Client: A lone tyrosine is the only aromatic residue in this site on a TIGR02647 family protein from Pseudomonadota. How does my antibody Fv meet it?

Target: MPYTQELIEEMNLLARYDLSNSLAGLKVHHDATQEVLAGIKRLHEKGLISQVDGGYLTGLGRDAAEHAQVLLTILNPTA

Starting Fv: VH: EVTLKESGPALVKPTQTLTLTCTFSGFSLSKDGGVVGWIRQPPGKALEWLANIYRGDFKKYNPSLKNRLTISKDTSKNQVVLTMTNMDPVDTATYYCARLEGTYFDVWGQGTMVTVSS VL: DIQMTQSPSSLSASVGDRVTITCLASEDIGIHLAWYQQKPGKAPKLLIYAADNLESGVPSRFSGSGSGTDYTLTISSLQPEDFATYYCQQDFHGVITFGGGTKVEIK

Consultant: Every structure and outcome here is computed, not measured. With each chain numbered sequentially, that tyrosine is target Tyr56, and light-chain Ile31 rests against it. Heavy-chain Tyr54 and Phe58 cover target Leu60, while heavy-chain Arg55 and Lys60 form salt bridges with target Glu45 and Asp63.

Client: Does heavy-chain Gly102Asn weaken binding?

Consultant: No, it is predicted to strengthen it, and this variant becomes the incumbent, the design that subsequent mutations build on. Glycine only grazes target Thr58, whereas asparagine lies against target Ser50, Tyr56 and Thr58, apparently filling space beside CDR-H3.

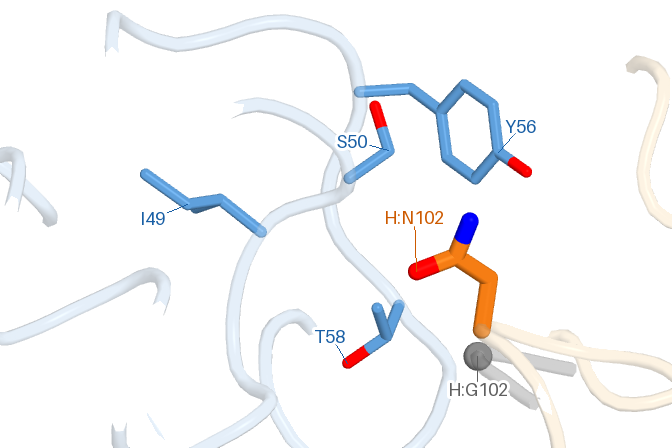
Heavy-chain Gly102Asn, old residue gray and new orange, with target Ser50, Tyr56 and Thr58 in blue. Throughout, dashed lines are the polar contacts of just the one model drawn; only those that persist from model to model count as bonds in the text.

Client: How does heavy-chain Tyr104Leu change affinity?

Consultant: It probably lowers it, by prediction. This CDR-H3 tyrosine brushes target Tyr56, while leucine makes no lasting contact. Heavy-chain Arg55 also loses its packing against target Glu45, so the ring may brace the surrounding loops.

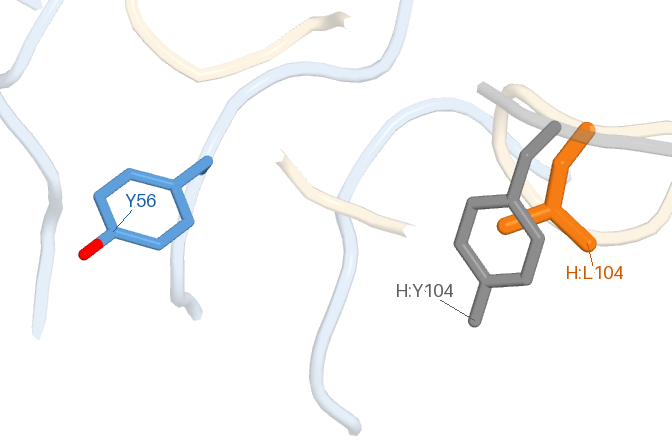
Heavy-chain Tyr104Leu beside target Tyr56.

Client: Is binding gained or reduced with heavy-chain Tyr54Lys?

Consultant: Predicted binding is greatly reduced. The CDR-H2 ring covers target Leu60, and with lysine no reliable binding arrangement emerges. A flexible, charged side chain probably suits that hydrophobic spot poorly.

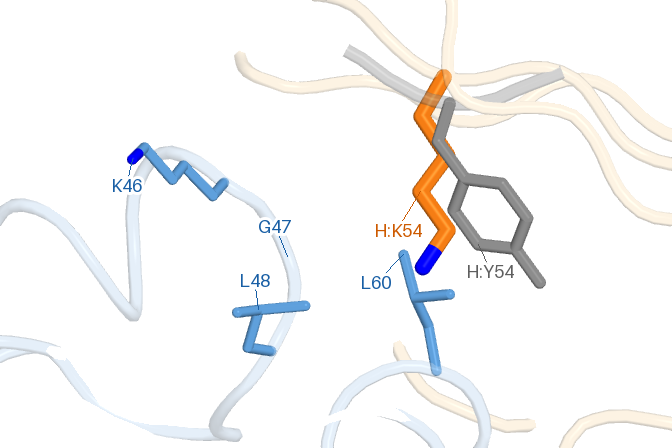
Heavy-chain Tyr54Lys overlaid on the earlier pose, near target Lys46 and Leu60.

Client: Would the light-chain Asp91Ser variant bind less well than the incumbent?

Consultant: Yes, far less well in the predictions, which cannot place the antibody with confidence. This CDR-L3 aspartate only skims target Gly59, so its contacts don't explain the loss.

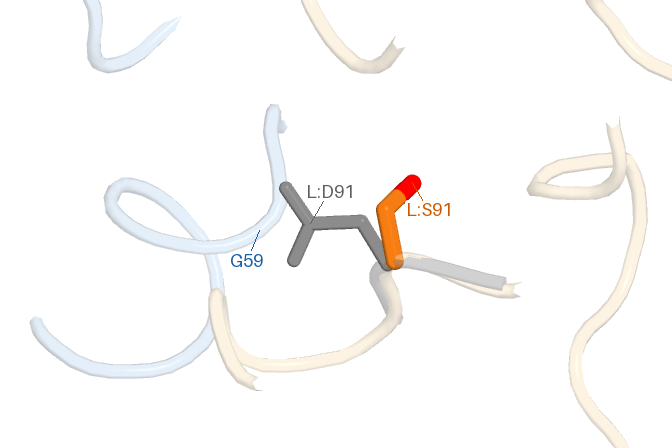
Light-chain Asp91Ser overlaid on the earlier pose, near target Gly59.

Client: What does heavy-chain Tyr54Arg do to binding?

Consultant: It sharply weakens predicted binding and leaves the pose uncertain. As with lysine, a positive charge seems a poor substitute for a ring against target Leu60, perhaps also because target Lys46 is nearby.

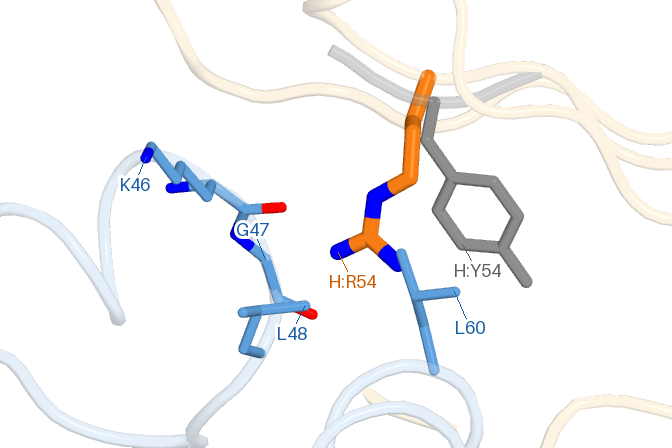
Heavy-chain Tyr54Arg overlaid on the earlier pose, near target Lys46 and Leu60.

Client: Might the light-chain Ile31Thr variant bind more poorly?

Consultant: No, similar binding is expected, and the incumbent stays. In CDR-L1, packing against target Tyr56 gives way to a glancing touch on target Leu23, suggesting that the isoleucine's contact is dispensable.

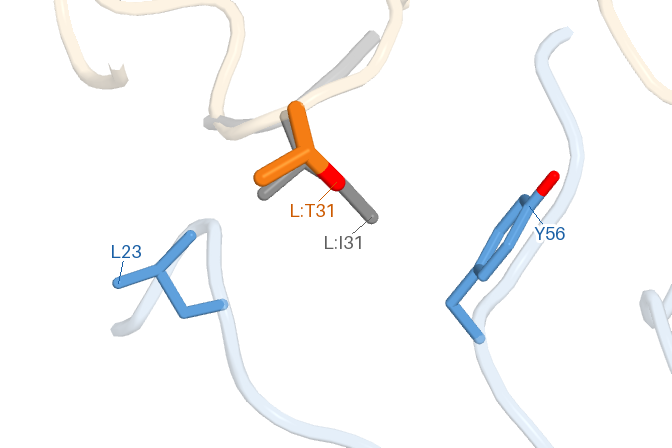
Light-chain Ile31Thr with target Leu23 and Tyr56.

Client: Does light-chain His32Tyr/Asp91Leu weaken binding?

Consultant: Yes, severely, according to the modelling. In the incumbent, His32 of CDR-L1 leans on target Tyr56 and Asp91 grazes target Gly59. The variant has no dependable pose, and the blame cannot be divided, though losing the aspartate is also costly with serine.

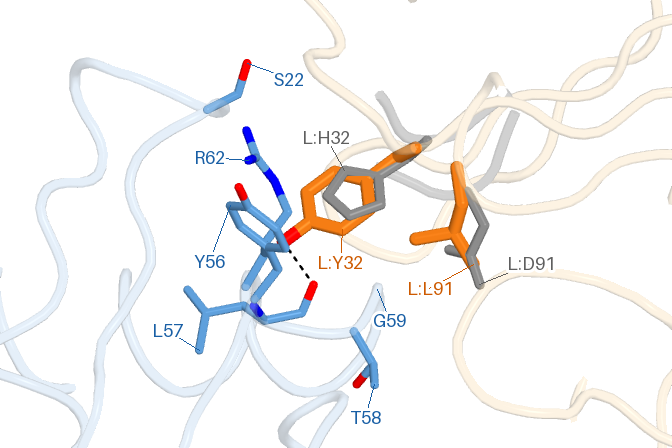
Light-chain His32Tyr/Asp91Leu with target Tyr56, Gly59 and Arg62.

Client: How does light-chain Ile31Val/Phe92Leu change affinity?

Consultant: It lowers predicted affinity steeply, with no trustworthy complex. Ile31 normally meets target Tyr56, and Phe92 in CDR-L3 lies against target Ser22 and Arg62. Since position 31 tolerates threonine, the lost ring is the likelier cause, but this pair doesn't isolate it.

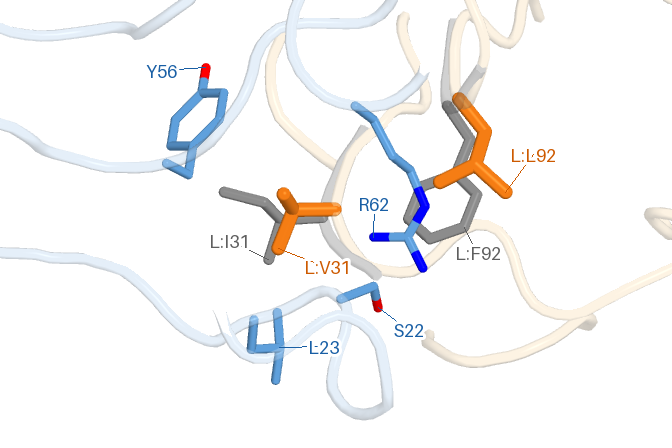
Light-chain Ile31Val/Phe92Leu with target Ser22, Tyr56 and Arg62.

Client: Is binding gained or reduced with light-chain Gly94Ser?

Consultant: Gained, as computed, so it joins heavy-chain Asn102 in the incumbent. The CDR-L3 glycine hardly reaches target Gly59 and Leu60. Serine settles against target Gly59 and hydrogen-bonds to target Asp63, plausibly because a small hydroxyl suits that carboxylate.

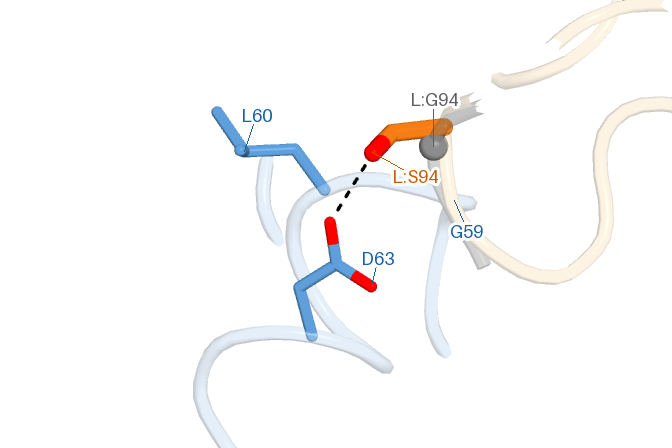
Light-chain Gly94Ser with target Gly59, Leu60 and Asp63.

Client: Would the light-chain Asp91Glu/Phe92Asp variant bind less well than the incumbent?

Consultant: Yes, much weaker binding is predicted, and the pose is unresolved. The pair lengthens the acid near target Gly59 and replaces the ring against target Ser22 and Arg62. An acid might seem a natural partner for arginine, but it offers little packing surface. Either mutation could be responsible.

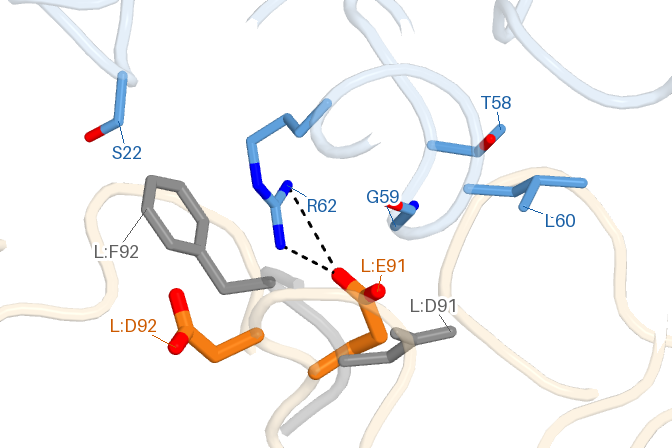
Light-chain Asp91Glu/Phe92Asp with target Ser22, Gly59 and Arg62.

Client: What does light-chain Phe92Tyr do to binding?

Consultant: Nothing notable; predicted binding holds steady, and the incumbent keeps phenylalanine. Both rings rest against target Ser22 and Arg62, so the hydroxyl appears to add little.

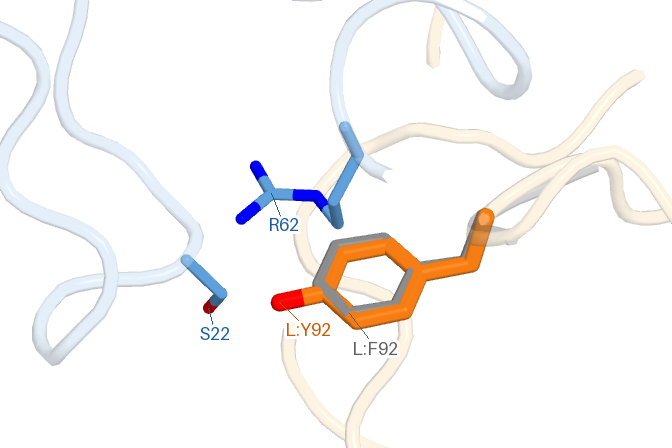
Light-chain Phe92Tyr with target Ser22 and Arg62.

Client: Might the heavy-chain Tyr54Trp/Gly56Thr variant bind more poorly?

Consultant: No, it is expected to bind better, and both CDR-H2 mutations enter the incumbent. Tryptophan keeps target Leu60 covered with a broader ring, while threonine reaches target Lys46 where glycine has no stable contact. Either or both may supply the gain, which comes despite lost hydrogen bonds from heavy-chain Arg55 and light-chain His32 to the backbones of target Glu45 and Leu57, respectively.

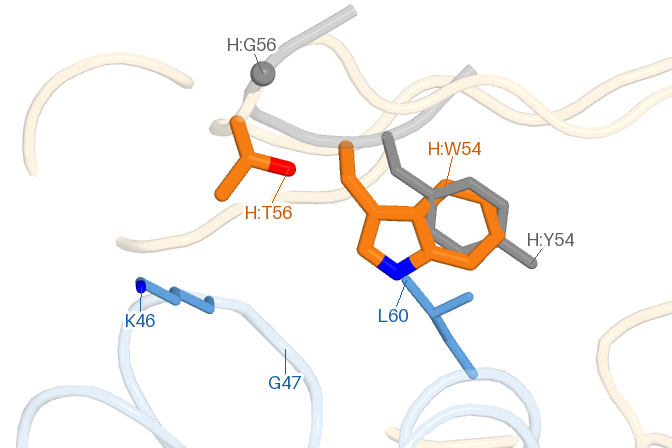
Heavy-chain Tyr54Trp/Gly56Thr with target Lys46, Gly47 and Leu60.

Client: Does heavy-chain Trp54Ile/light-chain Phe92Glu weaken binding?

Consultant: Yes, the predicted loss is large, and no convincing pose remains. Two rings disappear together, one from target Leu60 and one from target Ser22 and Arg62. That fits a need for aromatic packing without showing which ring matters more.

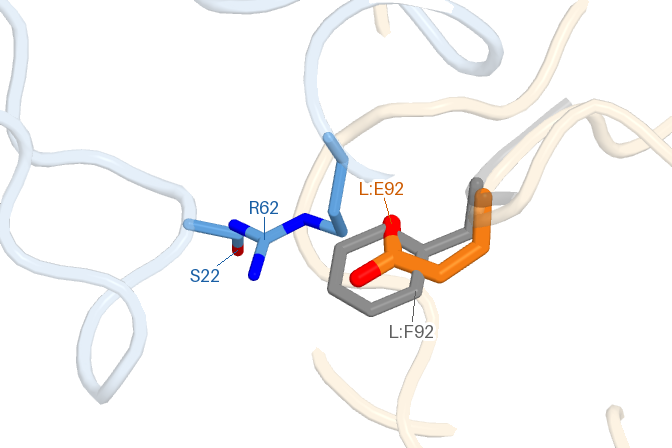
Light-chain Phe92Glu with target Ser22 and Arg62.

Client: How does light-chain His93Thr change affinity?

Consultant: It is expected to lower it. This CDR-L3 histidine lies against target Arg62 and hydrogen-bonds to target Glu66; the shorter threonine merely brushes target Gly59 and Asp63. Light-chain Ser94 trades packing on target Gly59 for backbone hydrogen bonds, but heavy-chain Lys60 loses its salt bridge to target Asp63. The new bonds apparently don't compensate.

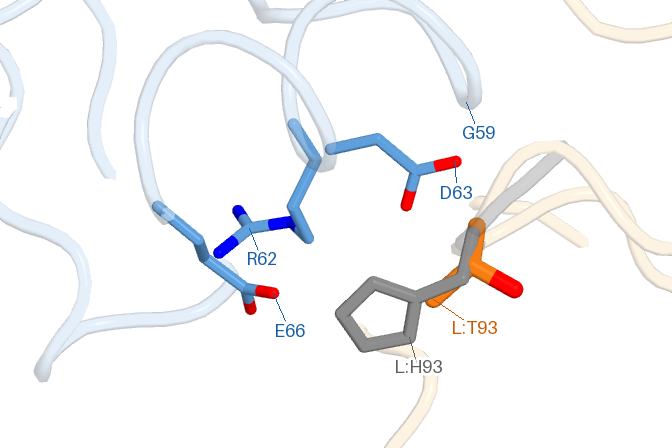
Light-chain His93Thr with target Arg62, Asp63 and Glu66.

Client: Is binding gained or reduced with heavy-chain Asn102Gly/light-chain His32Tyr?

Consultant: Greatly reduced, in the modelling. Glycine gives up packing against target Ser50 and Tyr56, undoing an earlier gain. Light-chain position 32 shifts from target Tyr56 to target Ser22, Leu57 and Arg62, with a hydrogen bond to the leucine's backbone. Light-chain Ile31 gains contacts too, but light-chain Asp28 and Phe92 let go of target Ser22, so the larger ring may displace its neighbours. Each mutation's share is unclear.

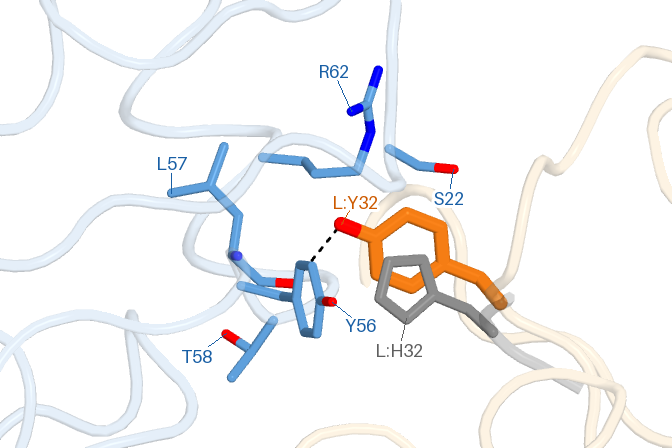
Light-chain His32Tyr with target Ser22, Tyr56, Leu57 and Arg62.

Client: Would the light-chain His32Val variant bind less well than the incumbent?

Consultant: Yes, less well, by prediction. Valine makes no steady contact where histidine meets target Tyr56, and light-chain Ile31 slips from that tyrosine to target Leu23. Target Ser22 gains a hydrogen bond from light-chain Gly30 but loses light-chain Asp28 and Phe92. Histidine may keep CDR-L1 aligned.

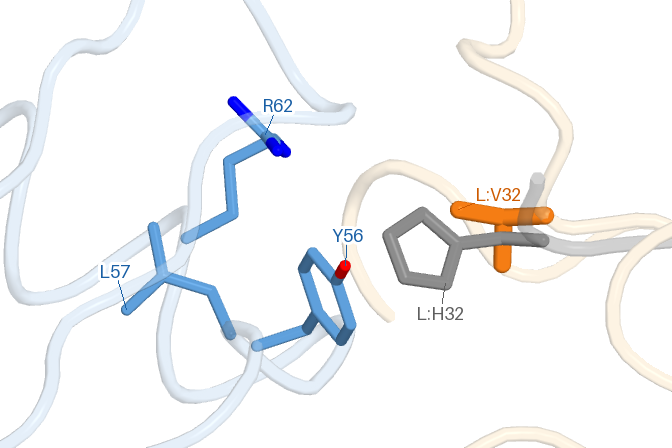
Light-chain His32Val with target Tyr56, Leu57 and Arg62.

Client: Which design comes out best overall?

Consultant: Heavy-chain Tyr54Trp/Gly56Thr/Gly102Asn with light-chain Gly94Ser. It is predicted to bind far better than the start, with a confidently modelled interface.

Its sequence: VH: EVTLKESGPALVKPTQTLTLTCTFSGFSLSKDGGVVGWIRQPPGKALEWLANIWRTDFKKYNPSLKNRLTISKDTSKNQVVLTMTNMDPVDTATYYCARLENTYFDVWGQGTMVTVSS VL: DIQMTQSPSSLSASVGDRVTITCLASEDIGIHLAWYQQKPGKAPKLLIYAADNLESGVPSRFSGSGSGTDYTLTISSLQPEDFATYYCQQDFHSVITFGGGTKVEIK

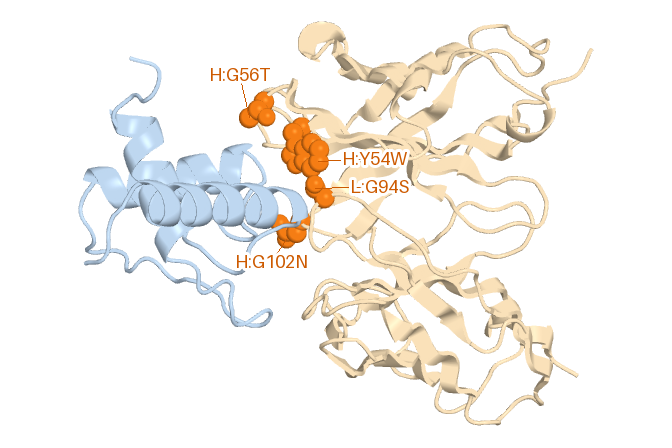
The final complex, target pale blue and binder pale orange, with side chains that differ from the start as orange spheres.

Client: What does this target want from a binder?

Consultant: The predictions favor aromatic rings at heavy-chain 54, beside Phe58 on target Leu60, and at light-chain 92, where phenylalanine or tyrosine meets target Ser22 and Arg62. They favor compact polar side chains over glycine at heavy-chain 102 and light-chain 94, and possibly at heavy-chain 56, whose threonine is only seen alongside Trp54. They also favor keeping light-chain His32 against target Tyr56, with light-chain His93 and heavy-chain Lys60 facing target Glu66 and Asp63.

Light-chain 31 has some latitude. The predictions argue against positive charge at heavy-chain 54, and against replacing light-chain Asp91 or heavy-chain Tyr104 simply because they make so little contact with the target.